Target sequence (DUF2624 domain-containing protein from a Bacillota bacterium): MMNDMYALFISTLTPETAIKLAKKYGVNFTMEEAKIIVPFIKAHKNELKKENKAKLMAEGKKVVAPETYRKIEQLINRVM

Starting binder sequence (a nanobody, or VHH): QVQLVESGGGSVQAGGSLRLSCAASGVSDNILLMGWFRQAPGKQREFVAAINVFVDFTYYADSVKGRFTITRDNAKNTMYLQMDSLKPEDTAVYYCNALNPGEGDFFSDYWGQGTQVTVSS

The predicted pose of the binder on its target:
């Protein structure tokens, strides 16, 4: 029925809002980290499904520093 | 899971006002966005308004800008839609929607049962 709410969330996501969201789950991203993470999420907006989790994590690992990757894992484990 | 219950619908004359409520229960702490959609008889369901749970971000369909105001009471997990200057074309069933991560997926959405709003000329 509704893809518009998801599309709205993704299109309005910014590094600032991503930082605030992650803090809810105890994960602190720097602005520099968020500026890498948010475009990655937007580029993969049609693939953000549990079936693609392993693929997305592997691709993310290639674009972020190891410490950033660990933070992403923590966030995913806490929200999923 | 999240359960959404709408209330506040009814009948009013053109130019009148109504306030809709959407109460969220269940695992509502994970909600990312809440919003309203409406469906008039014989028409497709359309977006009305949405609010981000974590920042002062609201978004409105062009047809309701300046007349409708979406707000949220974080303490009660309740979203409101203040509808002013109502027109007959606002007549529809209004549905609450919430987007949250859940149940092993990145995103899931949930719908309320709908509440009827009728605006007479």
């Amino acid at each position: 029925m509704m893809n518009d709410m998801y599309a709205l969330f993704i299109s309005t996501l910014t590094p600032e809002t991503a930082i605030k969201l992650a803090k809810k789950y105890g994960v602190n991203f720097t602005m520099e980290e968020a500026k890498i993470i948010v475009p990655f999420i937007k580029a993969h907006k049609n693939e953000l499904k549990k079936e693609n989790k392993a693929k997305l994590m592997a691709e993310g690992k290639k674009v972020v520093a190891p410490e950033t990757y660990r933070k992403i894992e923590q966030l995913i484990n806490r929200v999923m | 899971q999240v359960q959404l219950v709408e209330s506040g619908g009814g009948s009013v004359q053109a130019g009148g006002s109504l306030r809709l409520s959407c109460a969220a229960s269940g695992v509502s702490d994970n909600i990312l966005l809440m919003g309203w959609f409406r469906q008039a008889p014989g028409k497709q369901r359309e977006f009305v308004a949405a609010i981000n749970v974590f920042v002062d971000f609201t978004y409105y369909a062009d047809s309701v800008k300046g007349r409708f105001t979406i707000t949220r009471d974080n303490a009660k997990n309740t979203m409101y839609l203040q509808m002013d200057s109502l027109k007959p074309e606002d007549t529809a069933v209004y549905y609450c929607n919430a987007l949250n991560p859940g149940e092993g997926d990145f995103f899931s959405d949930y719908w309320g049962q709908g509440t009827q709003v009728t605006v007479s000329s």

The site was mostly helical. Target Met5, Tyr6, Leu8 and Phe9 formed a hydrophobic patch, covered by the nanobody's framework and its three binding loops, CDR1 to CDR3. CDR1 and CDR2 also met target Thr17, Leu21, Lys24 and Tyr25, while CDR3 reached the stretch from Leu48 to Leu56 and the C-terminal Ile76, Val79 and Met80.

Residues are numbered sequentially along each chain, not by an antibody scheme. The parent is the best design at the time of each swap. All structures and binding effects described here came from computer prediction, and none was measured in a laboratory.

## Mutant 1: p.Phe54Asn

The CDR2 swap p.Phe54Asn left predicted binding about the same, and the parent was kept. Phe54 had rested against target Leu21 and Lys24, whereas the smaller, polar asparagine only grazed them. The aromatic ring apparently contributed little here.

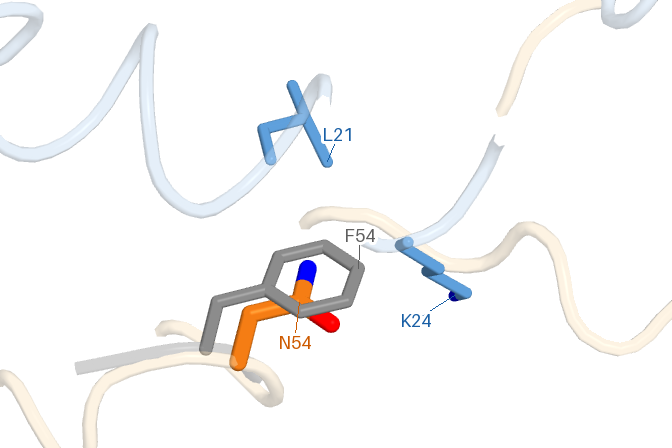
The p.Phe54Asn swap, with the old side chain in gray, the new one in orange and target Leu21 and Lys24 in blue. In every panel, a dashed line is a polar contact in that particular model; the discussion ignores those that don't recur across predictions.

## Mutant 2: p.Asn30Asp

With p.Asn30Asp in CDR1, the mutant matched the parent in silico and was not adopted. Asparagine and aspartate are similar in shape, and each formed a hydrogen bond to target Tyr25. The added negative charge brought no evident benefit.

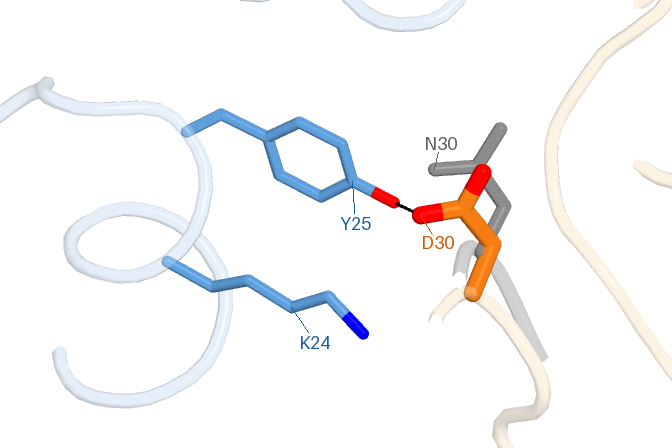
The p.Asn30Asp swap beside target Lys24 and Tyr25.

## Mutant 3: p.Gly102Pro

Predicted binding was weaker with p.Gly102Pro, so this CDR3 swap was dropped. Both residues merely brushed target Val79, but elsewhere binder Leu32, Asp105 and Phe106 lost packing against target Leu21, Lys50 and Leu56, respectively. Proline restricts the backbone far more than glycine does, and may have changed how the loop sat.

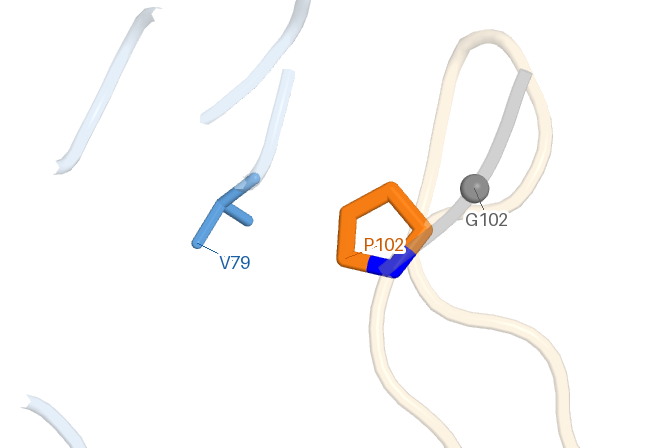
The p.Gly102Pro swap next to target Val79.

## Mutant 4: p.Phe107Tyr

The p.Phe107Tyr mutant performed on a par with the parent in silico and was set aside. In CDR3, Phe107 had lain against target Tyr6 and Phe9. Tyrosine held only the Tyr6 contact, but keeping an aromatic ring seemed to be enough.

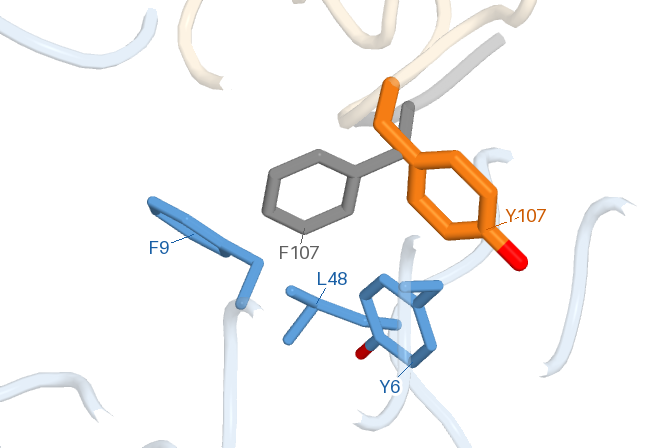
The p.Phe107Tyr swap with target Tyr6, Phe9 and Leu48.

## Mutant 5: p.Phe106Tyr

The neighboring swap, p.Phe106Tyr, underperformed in silico and was discarded. Phe106 had nestled among target Leu48, Lys49, Lys53, Leu56, Ile76 and Met80. Tyrosine made only glancing contact with Leu48, and binder Asp105 lost its hold on target Lys50. A hydroxyl is costly to bury without a partner, and this largely nonpolar pocket probably could not accommodate it.

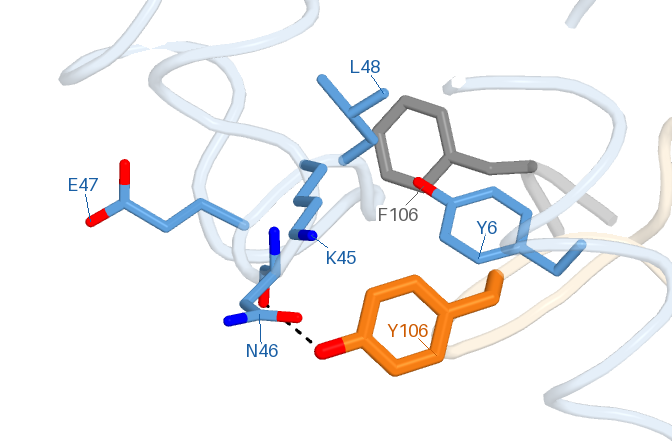
The p.Phe106Tyr swap near target Tyr6 and Lys45 to Leu48, with the old binder laid onto the new pose.

## Mutant 6: p.Phe107Pro

The swap p.Phe107Pro weakened predicted binding, and the parent stayed. Proline touched target Tyr6 but not Phe9, as tyrosine had, but this time its neighbors suffered too. Binder Phe106 lost target Leu56 and Ile76, and Asp105 lost its hydrogen bond to the target Lys50 backbone. Removing the aromatic ring while constraining the backbone may have unsettled this part of CDR3.

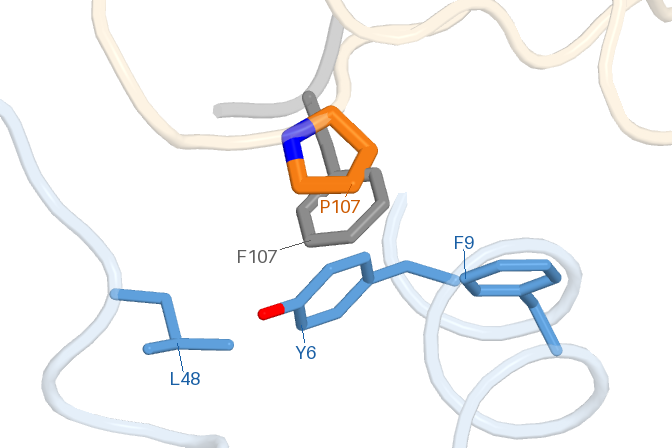
The p.Phe107Pro swap with target Tyr6, Phe9 and Leu48.

## Mutant 7: p.Phe57Arg

Predicted binding was stronger with p.Phe57Arg, and this mutant became the parent. Neither residue at this CDR2 position made a steady contact with the target. The only gain was elsewhere, between binder Asp105 and target Lys49. That contact had also appeared in mutants 2 and 5 without an improvement, so the contacts did not explain the result.

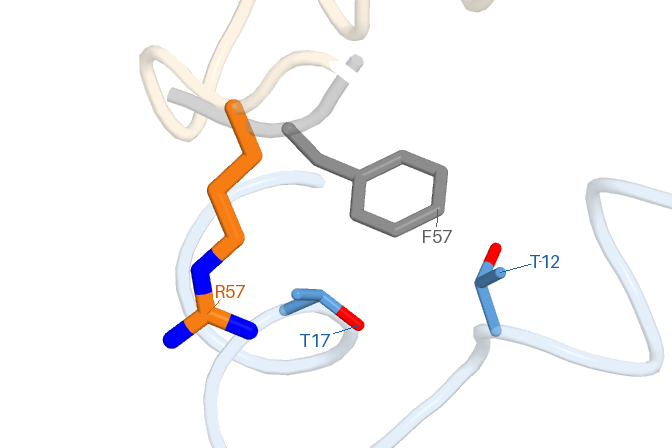
The p.Phe57Arg swap, shown with target Thr12 and Thr17.

## Mutant 8: p.Asn30Trp

Adding p.Asn30Trp made no appreciable difference to predicted binding, and it was not carried forward. In the new parent, Asn30 only skimmed target Lys24 and Tyr25. Tryptophan settled against Tyr25, but the larger surface seemed to count for little at this CDR1 position.

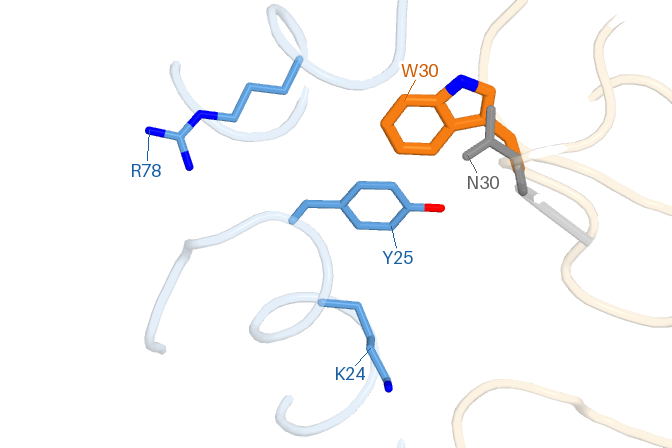
The p.Asn30Trp swap with target Lys24, Tyr25 and Arg78.

## Mutant 9: p.Asn97Lys

The p.Asn97Lys mutant was level with the parent in silico and did not replace it. At the base of CDR3, Asn97 had touched target Met5 and hydrogen-bonded to its backbone. Lysine kept the packing without the bond, while binder Phe37, Ala50 and Val55 lost contact with target Asp4, Met5 and Thr17, respectively. The hydrogen bond therefore looked dispensable.

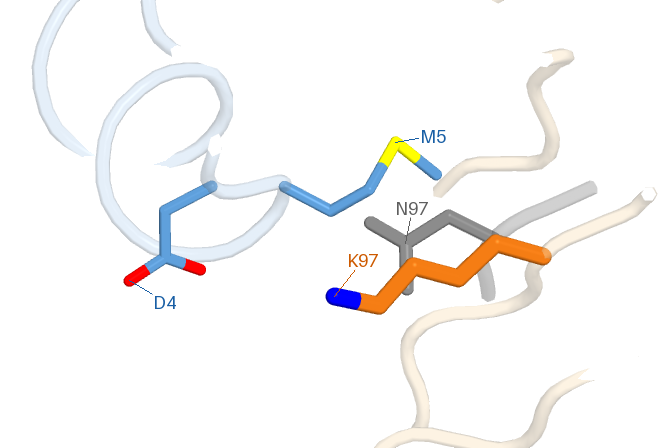
The p.Asn97Lys swap beside target Asp4 and Met5.

## Mutant 10: p.Phe54Val

The swap p.Phe54Val outperformed the parent in silico and was carried forward alongside Arg57. Where phenylalanine had met target Leu21 and Lys24, valine met Lys20 and Leu21. Since asparagine had brought no gain here, a compact hydrophobic side chain may fit this helix surface best. The improvement came even though binder Asp105 now lay close to the like-charged target Glu51.

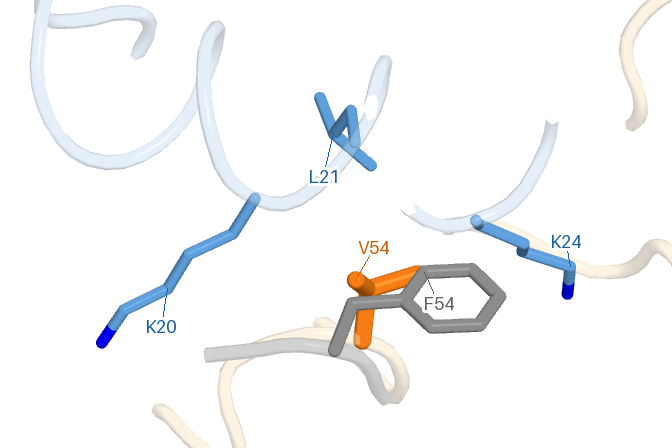
The p.Phe54Val swap against target Lys20, Leu21 and Lys24.

## Mutant 11: p.Gly35Leu

Predicted binding was far weaker with p.Gly35Leu, which was rejected. Gly35, in CDR1, had scarcely reached target Met5, and leucine packed against it. Some contacts were gained elsewhere, but binder Leu33 lost target Phe9, and framework Phe37 and Arg45 lost target Asn3. Glycine probably left room for the target helix, which a bulky side chain nudged out of place.

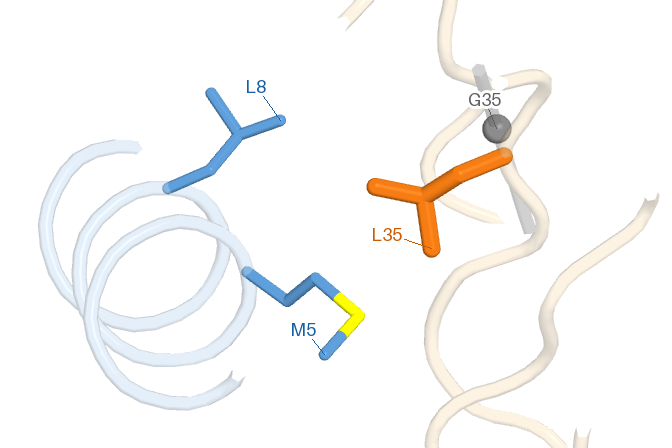
The p.Gly35Leu swap next to target Met5 and Leu8.

## Mutant 12: p.Asn30Arg

With p.Asn30Arg, predicted binding was essentially unchanged and the parent was retained. Asparagine had lightly touched target Lys24 and Tyr25, while the longer arginine reached the backbone of target Val79 and formed a hydrogen bond. Acidic, aromatic and basic replacements had all proved neutral, suggesting a permissive position.

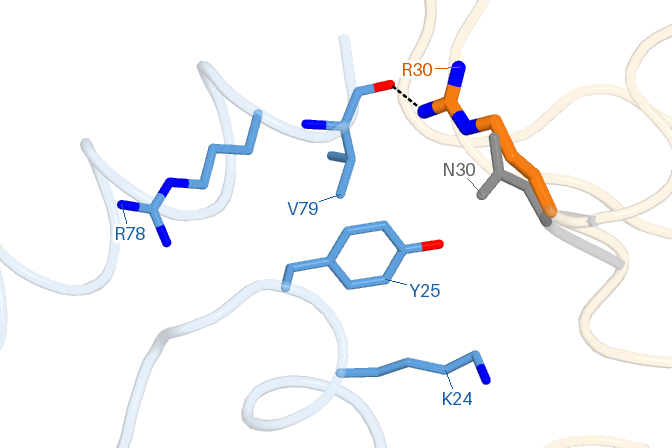
The p.Asn30Arg swap with target Lys24, Tyr25, Arg78 and Val79.

## Mutant 13: p.Asp105Gly

The CDR3 swap p.Asp105Gly underperformed in silico and was not kept. Aspartate had lain against target Lys49 and Lys50 and hydrogen-bonded to the Lys50 backbone. Glycine removed the like charge near target Glu51, but gave up those contacts and only brushed Val79 and Met80. Binder Phe106 also lost target Ile76 and Met80, so Asp105 may have helped to seat its neighbor.

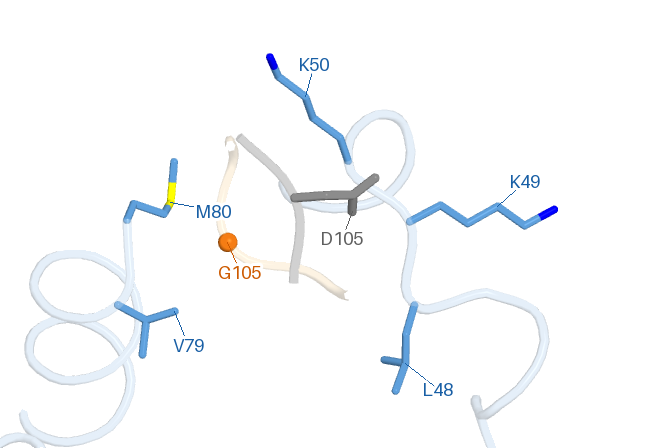
The p.Asp105Gly swap among target Leu48, Lys49, Lys50, Val79 and Met80.

## Mutant 14: p.Leu99Asn

The p.Leu99Asn mutant underperformed by a wide margin in silico, leaving the parent in place. Leu99 in CDR3 had packed against target Met5, Tyr6 and Phe9, whereas asparagine hardly reached Met5. Binder contacts with target Asn3 and the Met5 backbone also disappeared. A polar amide was probably a poor substitute for leucine in the middle of this hydrophobic patch.

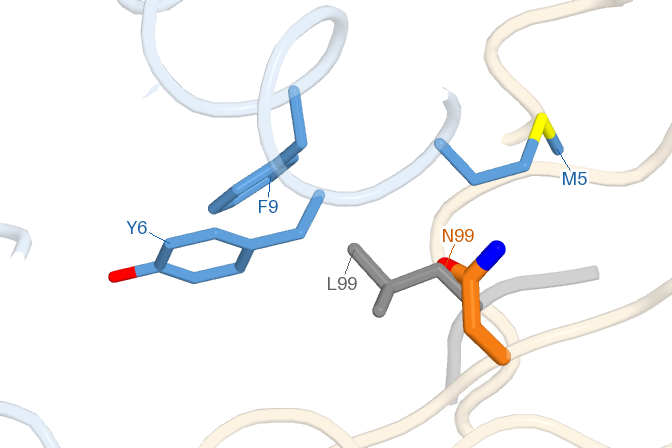
The p.Leu99Asn swap facing target Met5, Tyr6 and Phe9.

## Mutant 15: p.Phe106His

The swap p.Phe106His made predicted binding much weaker and was dropped. Of the target pocket around Phe106, histidine retained only Lys49, losing Leu48, Lys53, Leu56, Ile76 and Met80. Histidine is aromatic but smaller and more polar. Together with the tyrosine result, this suggested that the pocket needed a nonpolar side chain of the proper size.

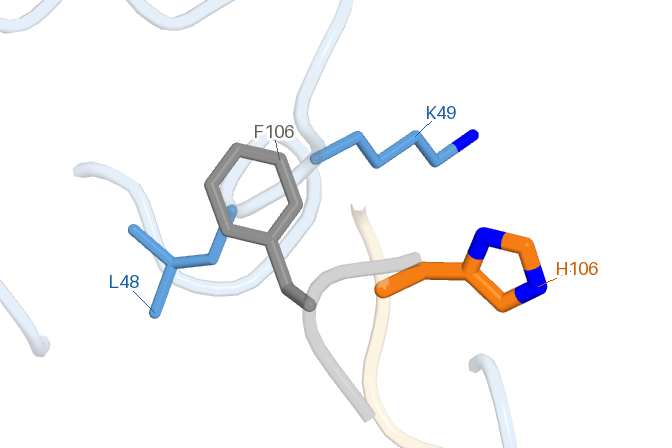
The p.Phe106His swap by target Leu48 and Lys49, with the old binder superimposed on the new pose.

## Mutant 16: p.Gly104Glu

In silico, p.Gly104Glu roughly tied with the parent, which was kept. Gly104 in CDR3 had grazed target Lys50 and Met80. Glutamate made a backbone-to-backbone hydrogen bond with Lys50, and binder Glu103 and Phe106 gained backbone bonds to target Lys50 and Leu48. Binder Asp29 and Asp105, however, lost their bonds to target Lys24 and Lys50, so gains and losses may have cancelled.

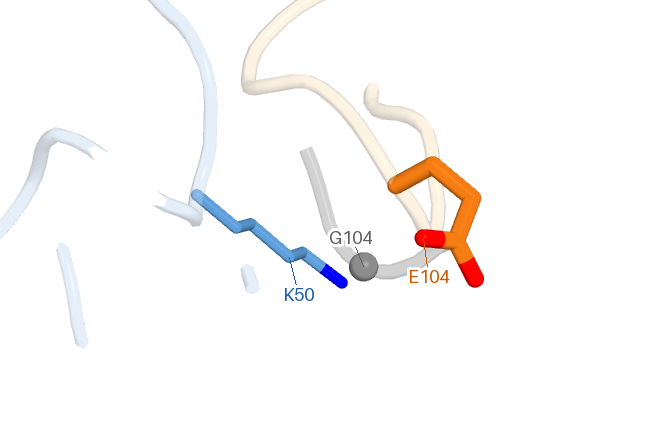
The p.Gly104Glu swap at target Lys50, with the old binder overlaid on the new pose.

## Mutant 17: p.Phe107Ile

Much weaker predicted binding followed p.Phe107Ile, and the swap was discarded. Isoleucine contacted target Tyr6 and Phe9 just as phenylalanine had, so the local contacts did not explain the drop. Farther away, binder Phe37 and Arg45 lost target Asn3, and Asn97 lost its bond to target Met5. With tyrosine tolerated and proline not, a flat aromatic ring may be what this position required.

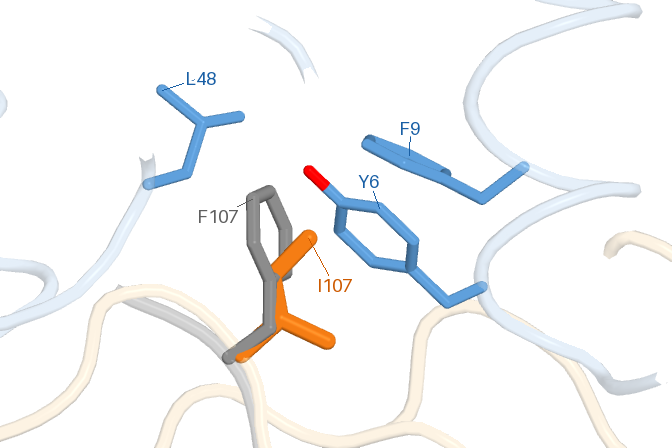
The p.Phe107Ile swap with target Tyr6, Phe9 and Leu48.

## Mutant 18: p.Pro101Ile

The CDR3 swap p.Pro101Ile strengthened predicted binding and was adopted. Proline had packed only against target Val79, while isoleucine also reached Leu21 and Tyr25, plausibly bridging two helices with its branched hydrophobic side chain. Binder Asn30 and Glu103 gained hydrogen bonds to target Tyr25 and the Val79 backbone, and Leu32 gained target Phe9. These gains apparently outweighed the losses, which included the bonds from binder Arg45 and Asn97 to the target backbone.

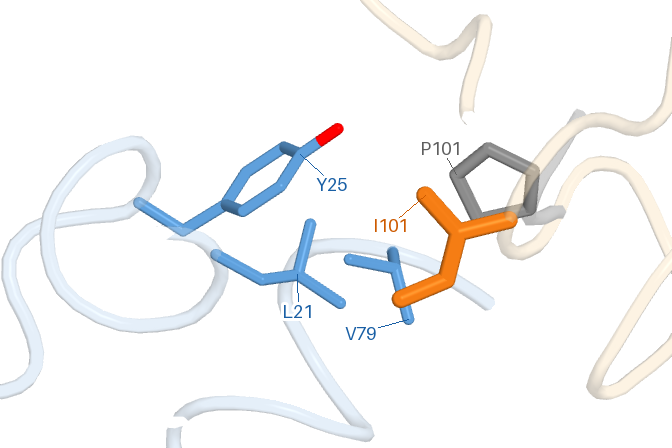
The p.Pro101Ile swap among target Leu21, Tyr25 and Val79.

## The resulting design

The best design carried p.Phe54Val + p.Phe57Arg + p.Pro101Ile. It far outperformed the starting nanobody in silico, and its interface was predicted with confidence.

Final binder sequence: QVQLVESGGGSVQAGGSLRLSCAASGVSDNILLMGWFRQAPGKQREFVAAINVVVDRTYYADSVKGRFTITRDNAKNTMYLQMDSLKPEDTAVYYCNALNIGEGDFFSDYWGQGTQVTVSS

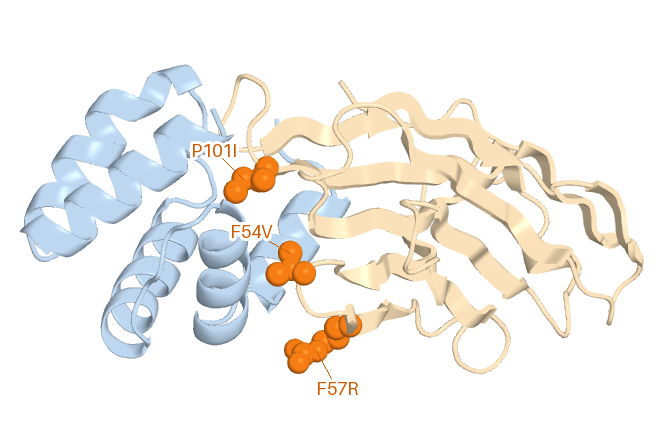
The whole final complex, with the target in pale blue, the binder in pale orange and the side chains that differ from the start as orange spheres.

## What this target wants from a binder

The predictions favored a mainly hydrophobic interface anchored by CDR3. That meant leucine at binder position 99 against target Met5, Tyr6 and Phe9, an aromatic ring at 107 beside it, and phenylalanine at 106 in the pocket lined by target Leu48, Leu56, Ile76 and Met80. Binder Asp105, bonded to the target Lys50 backbone, was preferred to glycine despite the nearby negative charge.

Predicted gains came from branched nonpolar side chains near target Leu21, namely binder Val54 and Ile101, and from Arg57 for reasons that remained unclear. Binder positions 30, 97 and 104 accepted the swaps tried without benefit.

The predictions disfavored polar groups at binder positions 99 and 106, bulk at 35, proline at 102 and loss of the aromatic ring at 107. A new contact was not enough by itself to improve a design, so each swap is best judged by what happens across the whole modelled interface.